# Side-chain recognition between a nanobody and a CBS domain-containing protein

The target is a CBS domain-containing protein from Armatimonadota.

Target sequence: MSTLADATLRSVPVIDPQTSLDEAIALLEADPLQTVVLVGDEMYMGILNAAMLESSLIPAGADRATLQVGPYVRPTRPLSPETTTQEALAALERKGAPALPVVAGNVYKGVITRAELG

Starting nanobody, numbered sequentially along the chain: QVQLQESGGGTVQPGGSLKLSCSAAPEKNTEIFREGWFRQAPGQEREFVAGIFLRNGYTYYADSVKGRFTISRDNAMNAVYLQMNSVKAEDTAVYYCAATVEYISDDDDDDSRYWGQGTQVTVSS

Here is the predicted structure of the unmutated complex.
């Protein structure tokens, strides 16, 4: 049974929680997977995706250049190297996400998509 | 959901110090993903002050408070603190503790942010 330990992981833009929301959104919109990962000191913090742009957490009418991204990231539970490819596919479908983060021992390793899982 | 209760507000002189506390009571099957402090002065939008990610303890701050304020957490007490040093008149505001939770099961995460009632900090000039 194959696990993510054997899978090729994808790279997406990586930012820290102090990054401005305006910059984070620009990176997200330019990325083919429309996904940005927050990482601090190599450790996974969360993701920014299209659903976050519609989130009620972002103050209406706020100047996005003055907001930091950290307070607005979604709490997305990461996958691990021990996650099976079947479990990863199921998680991608259940969450409706183009990519999910893979984390080992709090260390961010990359994202997995359906393309890497066949 | 989580219930949050702030304490420690009061009047402090410019240049002084004050420590705010926030206790958290999350429901079964939830974990706190992130906690933080926001503040709101009269006639202003609520603004971010400091945050902490519970997964790894990473802290971050608004530019206006960097070097003066410190956020910390006591995991055993389920409490988060804001140490306010070198306070200025512009720090006068109602300070709110905030938390975002995630469910322990592998369901979709909840985007909801929960707020405490707020605690007033007044820097007398």
């Amino acid at each position: 049974m194959s696990t993510l330990a054997d899978a090729t992981l994808r790279s997406v833009p990586v930012i820290d929680p102090q990054t401005s929301l305006d910059e984070a959104i620009a990176l997200l919109e330019a990325d083919p997977l429309q996904t940005v990962v927050l990482v601090g000191d190599e450790m996974y913090m969360g993701i920014l995706n299209a659903a976050m742009l519609e989130s009620s957490l972002i103050p209406a009418g706020a100047d996005r250049a003055t907001l930091q991204v950290g307070p607005y990231v979604r709490p997305t539970r990461p996958l691990s190297p021990e996650t099976t490819t079947q479990e990863a596919l199921a998680a991608l479908e259940r969450k409706g996400a183009p990519a999910l983060p893979v984390v080992a021992g709090n260390v961010y390793k990359g994202v997995i998509t359906r393309a890497e899982l066949g | 959901q989580v219930q949050l209760q702030e304490s420690g507000g009061g009047t402090v002189q410019p240049g002084g110090s004050l420590k705010l506390s926030c206790s958290a009571a999350p429901e079964k099957n939830t974990e706190i993903f992130r906690e933080g402090w926001f503040r709101q002065a009269p006639g202003q939008e609520r603004e971010f002050v400091a945050g902490i990610f519970l997964r790894n303890g990473y802290t971050y701050y608004a530019d206006s408070v960097k070097g003066r304020f410190t956020i910390s957490r006591d995991n055993a007490m389920n409490a988060v603190y804001l140490q306010m040093n070198s306070v200025k008149a512009e720090d006068t505001a109602v300070y709110y503790c905030a938390a975002t939770v995630e469910y322990i099961s592998d369901d979709d995460d909840d985007d909801s942010r929960y707020w405490g009632q707020g605690t007033q900090v007044t820097v007398s000039s």

All structures and binding effects here are computed predictions, not measurements.

## D111Y

The CDR3 mutation D111Y is predicted to stabilize the complex relative to the starting nanobody. Binder Asp111 forms a salt bridge with target Arg74. Tyrosine gives up that charge pair, but lies against target Glu54, Arg74 and Pro75 and hydrogen-bonds to Glu54. Binder Arg34 also gains a salt bridge to that glutamate. The ring's broader packing plausibly outweighs the lost ion pair, and this variant becomes the current lead.

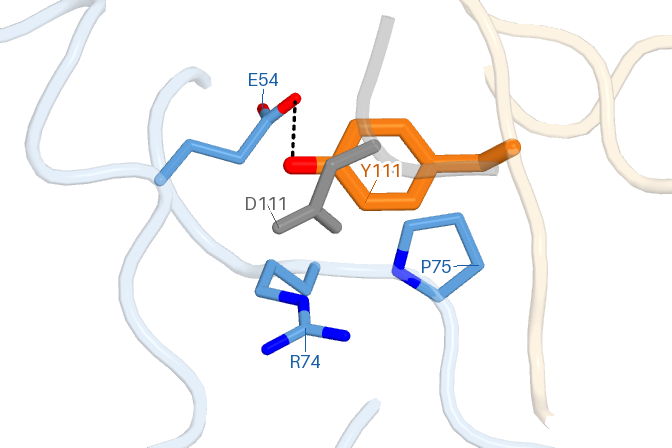
D111Y beside target Glu54, Arg74 and Pro75, with the old binder laid onto the new pose, the old side chain gray, the new one orange and target residues blue. In every panel, a dashed line is a polar contact in that particular model; a bond that most other predictions lack is treated as absent in the text.

## E102I

E102I, also in CDR3, is predicted to destabilize the complex. Both side chains rest against target Pro75, so the local contact explains little. The cost may arise along the loop, where binder Tyr103 loses its backbone hydrogen bond to target Arg77, and binder Asp109 parts from target Thr76 and Lys95. The current lead keeps Glu102.

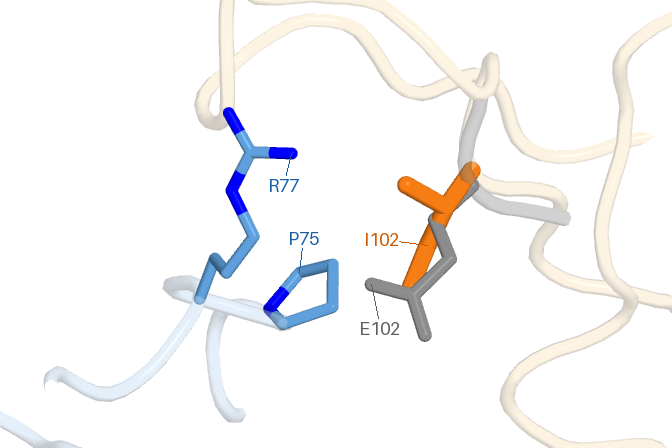
E102I with target Pro75 and Arg77.

## F33Y

Predicted stability is essentially unchanged by F33Y in CDR1. Binder Phe33 contacts target Met45 and Pro75. Tyrosine keeps the proline contact and replaces the methionine packing with a hydrogen bond to that residue's backbone. A hydroxyl must shed water to make such a bond, which may cancel the benefit. The mutation is not adopted here.

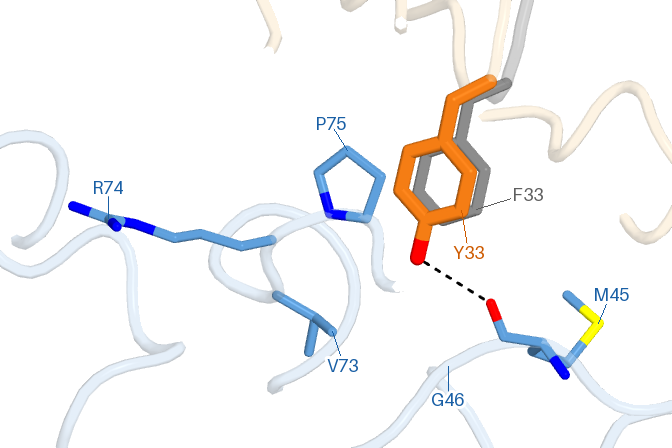
F33Y among target Met45, Gly46, Val73, Arg74 and Pro75.

## R113E

Reversing a CDR3 charge with R113E is predicted to leave stability about the same. Binder Arg113 pairs with target Glu54, touches Leu57 and hydrogen-bonds to the Pro71 backbone, whereas glutamate only grazes Leu57. Binder Phe33 and Arg34 gain packing around target Val73, perhaps in compensation. The current lead stands, although its Arg113 contacts appear dispensable.

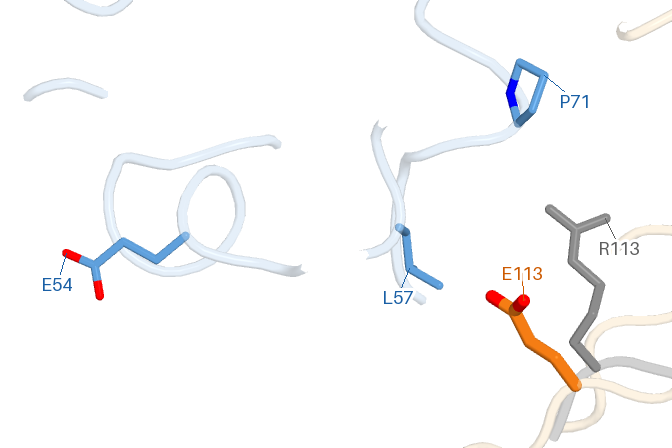
R113E with target Glu54, Leu57 and Pro71.

## D109L/Y111R/R113S

Together, the CDR3 mutations D109L/Y111R/R113S are predicted to destabilize the complex severely. Binder Asp109 touches target Thr76, hydrogen-bonds to the Arg77 backbone and pairs with Lys95. Leucine, which has no polar side-chain atoms, makes no lasting contact. Binder Arg111 scarcely reaches target Arg74 and Pro75, possibly because like charges repel, and binder Ser113 retains only the contact with target Leu57. The loss cannot be assigned to one mutation, and none is kept.

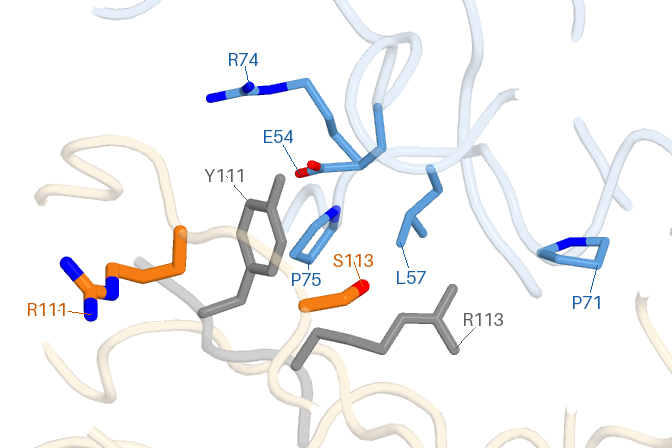
Y111R and R113S with target Glu54, Leu57, Pro71, Arg74 and Pro75.

## R34K

R34K in CDR1 has little effect on predicted stability. Like arginine, lysine donates hydrogen bonds to the backbone of target Gly70, Pro71 and Val73, around the end of a short helix where carbonyl oxygens can welcome a positive group. The salt bridge to target Glu54 disappears, as does that glutamate's bond to binder Tyr111, suggesting that neither is essential. The current lead is unchanged.

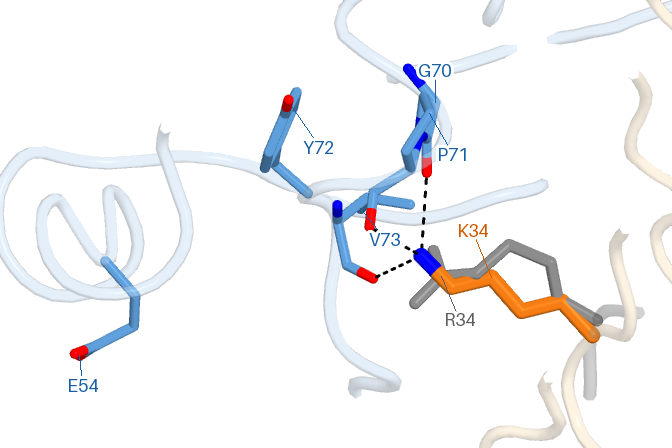
R34K with target Glu54 and the stretch from Gly70 to Val73.

## F53L/D109G/Y111F

The combination F53L/D109G/Y111F is predicted to destabilize the complex. In CDR2, leucine at position 53 keeps contact with target Met45 but trades Pro17 for Met43. In CDR3, Gly109 lacks the carboxylate that engaged target Lys95, and binder Phe111 contacts target Pro75 and Arg77, leaving Glu54 and Arg74. Any of these shifts could contribute, and the variant is set aside.

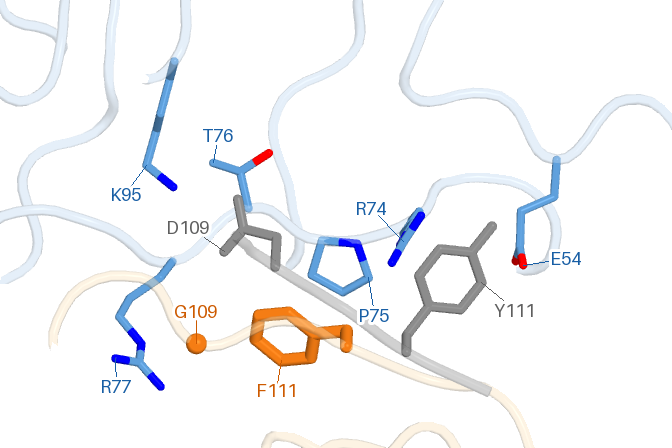
Y111F and D109G with target Glu54, Arg74 through Arg77, and Lys95.

## F53L/Y103H/Y111T

A large destabilization is predicted for F53L/Y103H/Y111T. Binder Leu53 holds target Met45 but loses Pro17, and binder His103 lacks the backbone hydrogen bond that tyrosine made to target Arg77. The short Thr111 side chain in CDR3 only brushes target Arg74 and Pro75. Thinner contact across both loops probably explains the result, though the individual shares are unknown. The current lead stays.

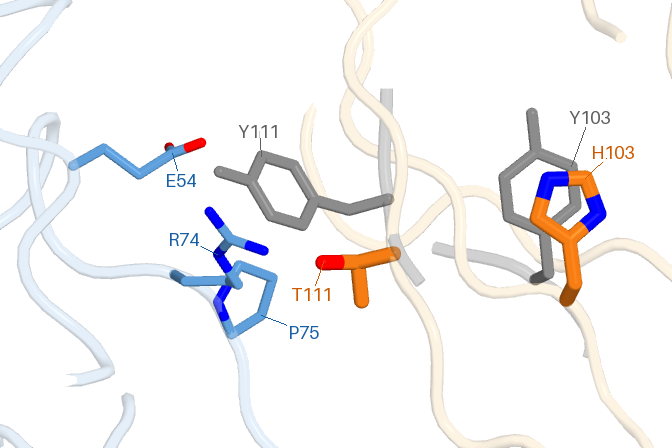
Y111T and Y103H with target Glu54, Arg74 and Pro75.

## Y58N

Y58N in CDR2 is predicted to destabilize the complex greatly. The ring of binder Tyr58 spans target Pro17, Gly40 and Met45, bridging a loop and neighboring strands. Asparagine still touches Met45 and gains a hydrogen bond to the Gly40 backbone, but gives up the remaining packing. A small polar group seems a poor substitute for aromatic cover on this largely nonpolar patch, and Tyr58 is retained.

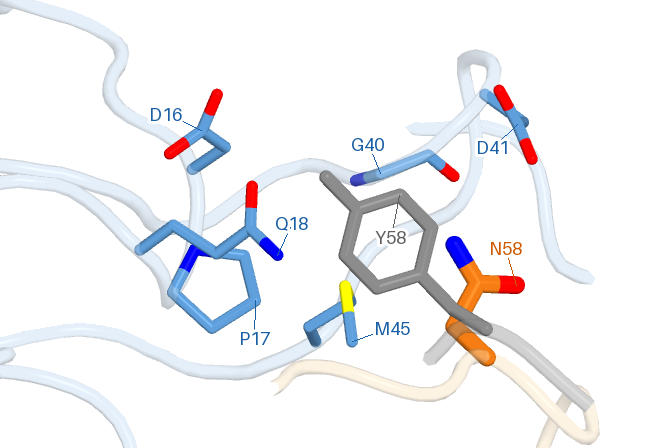
Y58N with target Asp16, Pro17, Gln18, Gly40, Asp41 and Met45.

## D107P

With D107P in CDR3, the complex is predicted to be about as stable as before. Binder Asp107 makes only glancing contact with target Arg77, Arg94 and Lys95, despite their complementary charge. Proline settles against Arg94 and accepts a hydrogen bond from it through the backbone. These contacts bring no clear advantage alone, so the current lead holds.

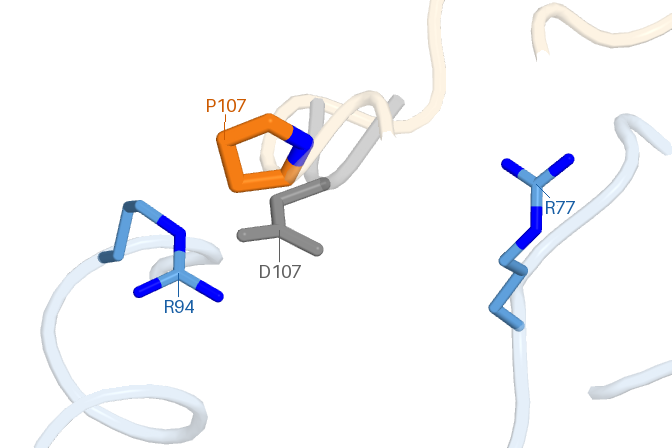
D107P with target Arg77 and Arg94.

## Y103R

The CDR3 variant Y103R is predicted to destabilize the complex. Either residue hydrogen-bonds to target Arg77 through its own backbone, so direct contacts do not explain the difference. Binder Asp109, however, loses its hold on target Thr76 and the Arg77 backbone. The tyrosine may help shape the loop, and it stays in the current lead.

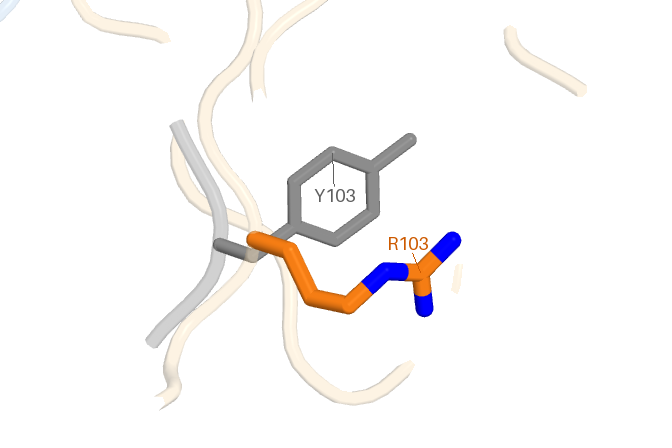
Y103R, with no target residue close enough to be drawn.

## N56M/D106T/Y111D

N56M/D106T/Y111D is expected to destabilize the complex. In CDR2, methionine extends the contact at position 56 from target Met43 to Met45 and Asn106. In CDR3, Thr106 loses a backbone hydrogen bond to target Arg77, and the restored binder Asp111 hardly meets target Arg74. Undoing D111Y is a plausible cause, although the combination does not isolate it. None of these mutations is carried forward.

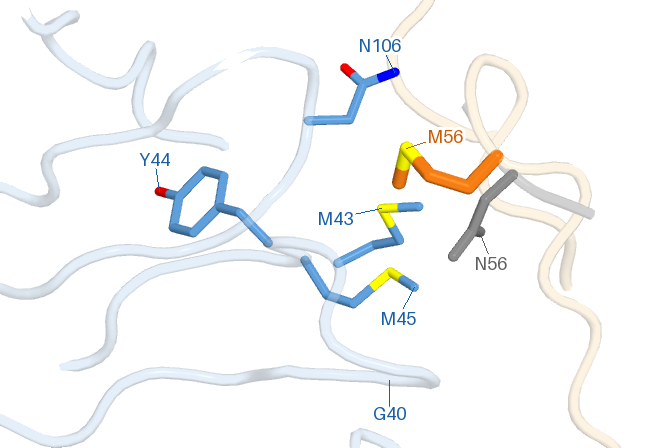
N56M with target Gly40, Met43, Tyr44, Met45 and Asn106.

## Y60H/T100G/Y111F

Introducing Y60H/T100G/Y111F is predicted to destabilize the complex. Tyr60 in CDR2 covers target Pro17, Gln18, Gly70 and Pro71; the smaller histidine keeps Gln18 and Pro71 and adds a hydrogen bond to Gln68. In CDR3, Gly100 loses threonine's contact with target Pro75, while binder Phe111 preserves the ring packing without the bond to target Glu54. Reduced cover of the target's prolines may be responsible. The current lead is retained.

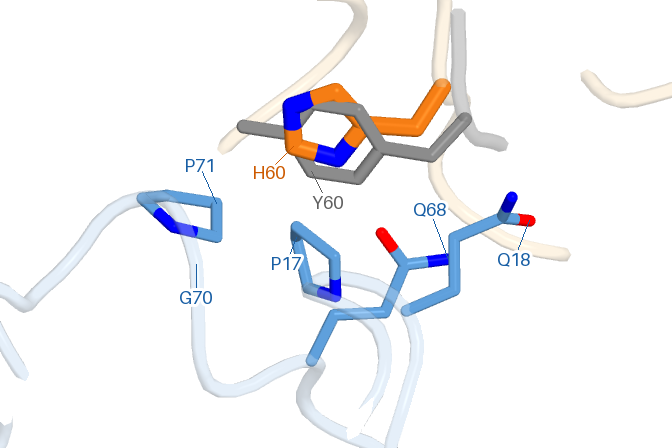
Y60H with target Pro17, Gln18, Gln68, Gly70 and Pro71.

## F33Y/R34K/D107P

Combined, F33Y/R34K/D107P is predicted to stabilize the complex. Binder Tyr33 adds a hydrogen bond to the backbone of target Met45 and lies against Arg74 and Pro75. Binder Lys34 maintains the bonds to the backbone of target Gly70, Pro71 and Val73, and binder Pro107 turns a marginal contact with target Arg94 into packing. Each mutation is roughly neutral alone, so small benefits may add up or reinforce one another. This variant becomes the current lead, with D111Y still in place.

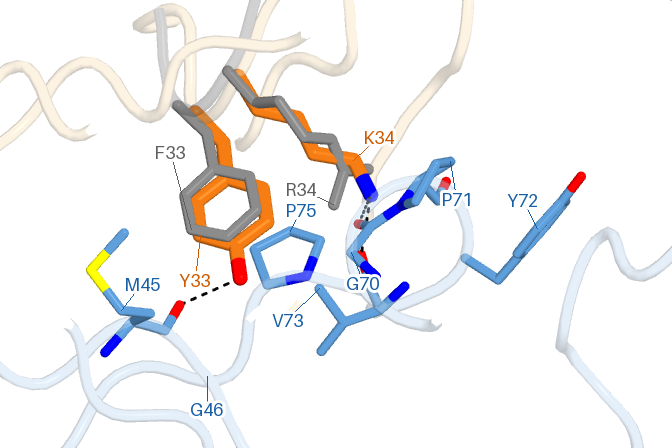
R34K and F33Y with target Met45, Gly46, Gly70 through Val73, and Pro75.

## D106T

No appreciable change in stability is predicted for D106T in CDR3. In the current lead, Asp106 has no persistent partner on the target. Threonine makes a backbone hydrogen bond to target Arg77, as does binder Asp108. Such bonds may simply replace ones made with water, and the mutation is not kept.

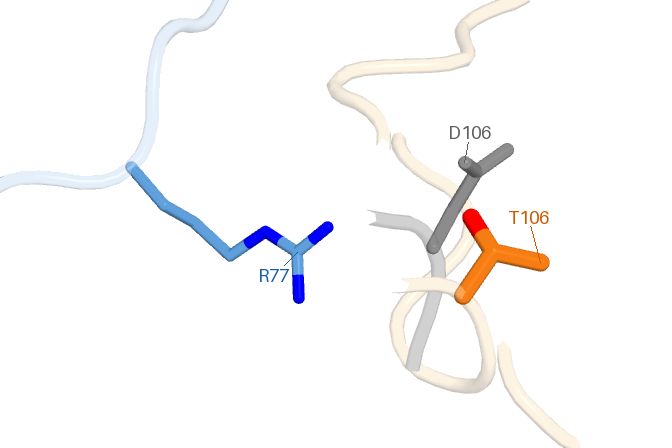
D106T beside target Arg77.

## Y33S/K34H/D109T

Y33S/K34H/D109T is predicted to destabilize the complex. In CDR1, Ser33 loses the bond to the backbone of target Met45 and only skims Pro75. Binder His34, shorter than lysine and usually uncharged, no longer bonds to target Gly70, Pro71 or Val73. In CDR3, Thr109 forfeits the aspartate's contacts, including the salt bridge to target Lys95. With several anchors lost together, their separate costs are unclear. The current lead stands.

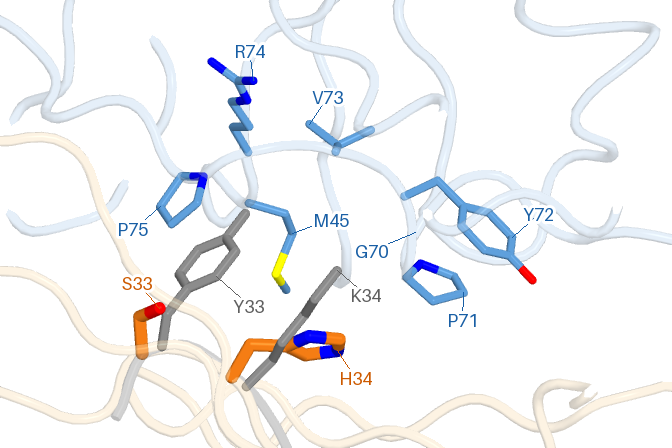
K34H and Y33S with target Met45 and Gly70 through Pro75.

## N56P

In CDR2, N56P is predicted to stabilize the complex. Binder Asn56 touches target Met43 and hydrogen-bonds to the Gly40 backbone. Proline sacrifices that bond but fits against both Met43 and Met45. Its nonpolar ring probably suits these methionines, and its restricted backbone may also steady the loop. The variant becomes the current lead.

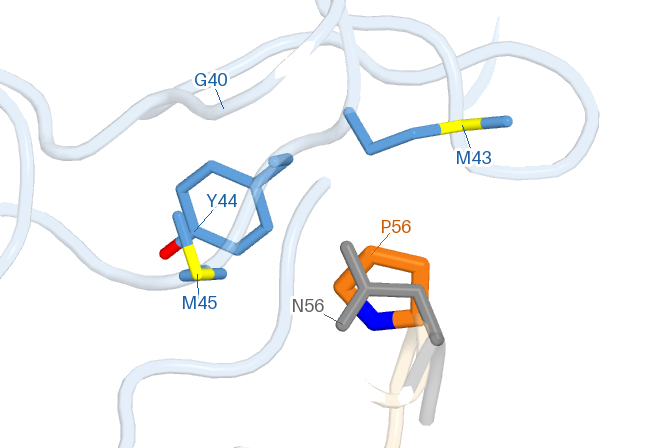
N56P with target Gly40, Met43, Tyr44 and Met45.

## I104L

The CDR3 mutation I104L is predicted neither to stabilize nor to destabilize the complex appreciably. Both isomers make only slight contact with target Arg77, so moving the side-chain branch presumably matters little at this edge of the interface. The current lead keeps Ile104.

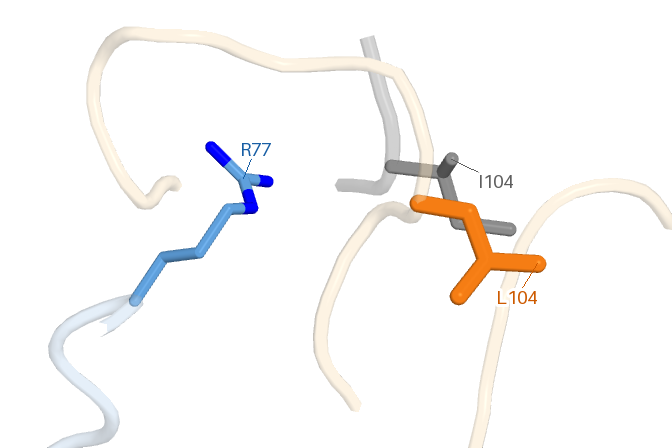
I104L beside target Arg77.

## The resulting nanobody and what the target favors

The best design overall carries F33Y/R34K/N56P/D107P/D111Y. It is predicted to form a far more stable complex than the starting nanobody, and its interface is modeled with confidence.

Final sequence: QVQLQESGGGTVQPGGSLKLSCSAAPEKNTEIYKEGWFRQAPGQEREFVAGIFLRPGYTYYADSVKGRFTISRDNAMNAVYLQMNSVKAEDTAVYYCAATVEYISDPDDDYSRYWGQGTQVTVSS

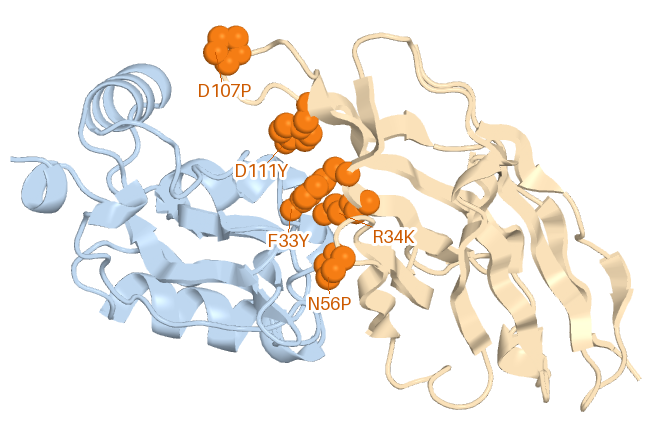
The whole final complex, with the target pale blue, the binder pale orange and the side chains that differ from the start as orange spheres.

The predictions favor broad ring packing over target Pro17, Met43, Met45 and Pro71. Binder Phe53, Tyr58 and Tyr60 supply the aromatic surface, with the clearest evidence for Tyr58, while binder Pro56 fits the methionines. Over target Arg74 and Pro75, tyrosine is preferred to aspartate at binder position 111.

The favored polar contacts often involve the target's backbone. Lysine or arginine at binder position 34 engages target Gly70, Pro71 and Val73. Binder Tyr33 reaches the backbone of target Met45, with a predicted benefit only in company with binder Lys34 and Pro107, the latter resting on target Arg94. Binder Asp109 ties CDR3 to the backbone of target Arg77 and the charge of Lys95.

The predictions argue against trading an interface aromatic for a small polar residue, even when a hydrogen bond is gained. They also disfavor variants that loosen binder Asp109, whether by replacing it or by altering loop neighbors such as Glu102 and Tyr103. Binder positions 104, 106 and 113 tolerate the single mutations tried, and contacts with target Glu54 appear optional.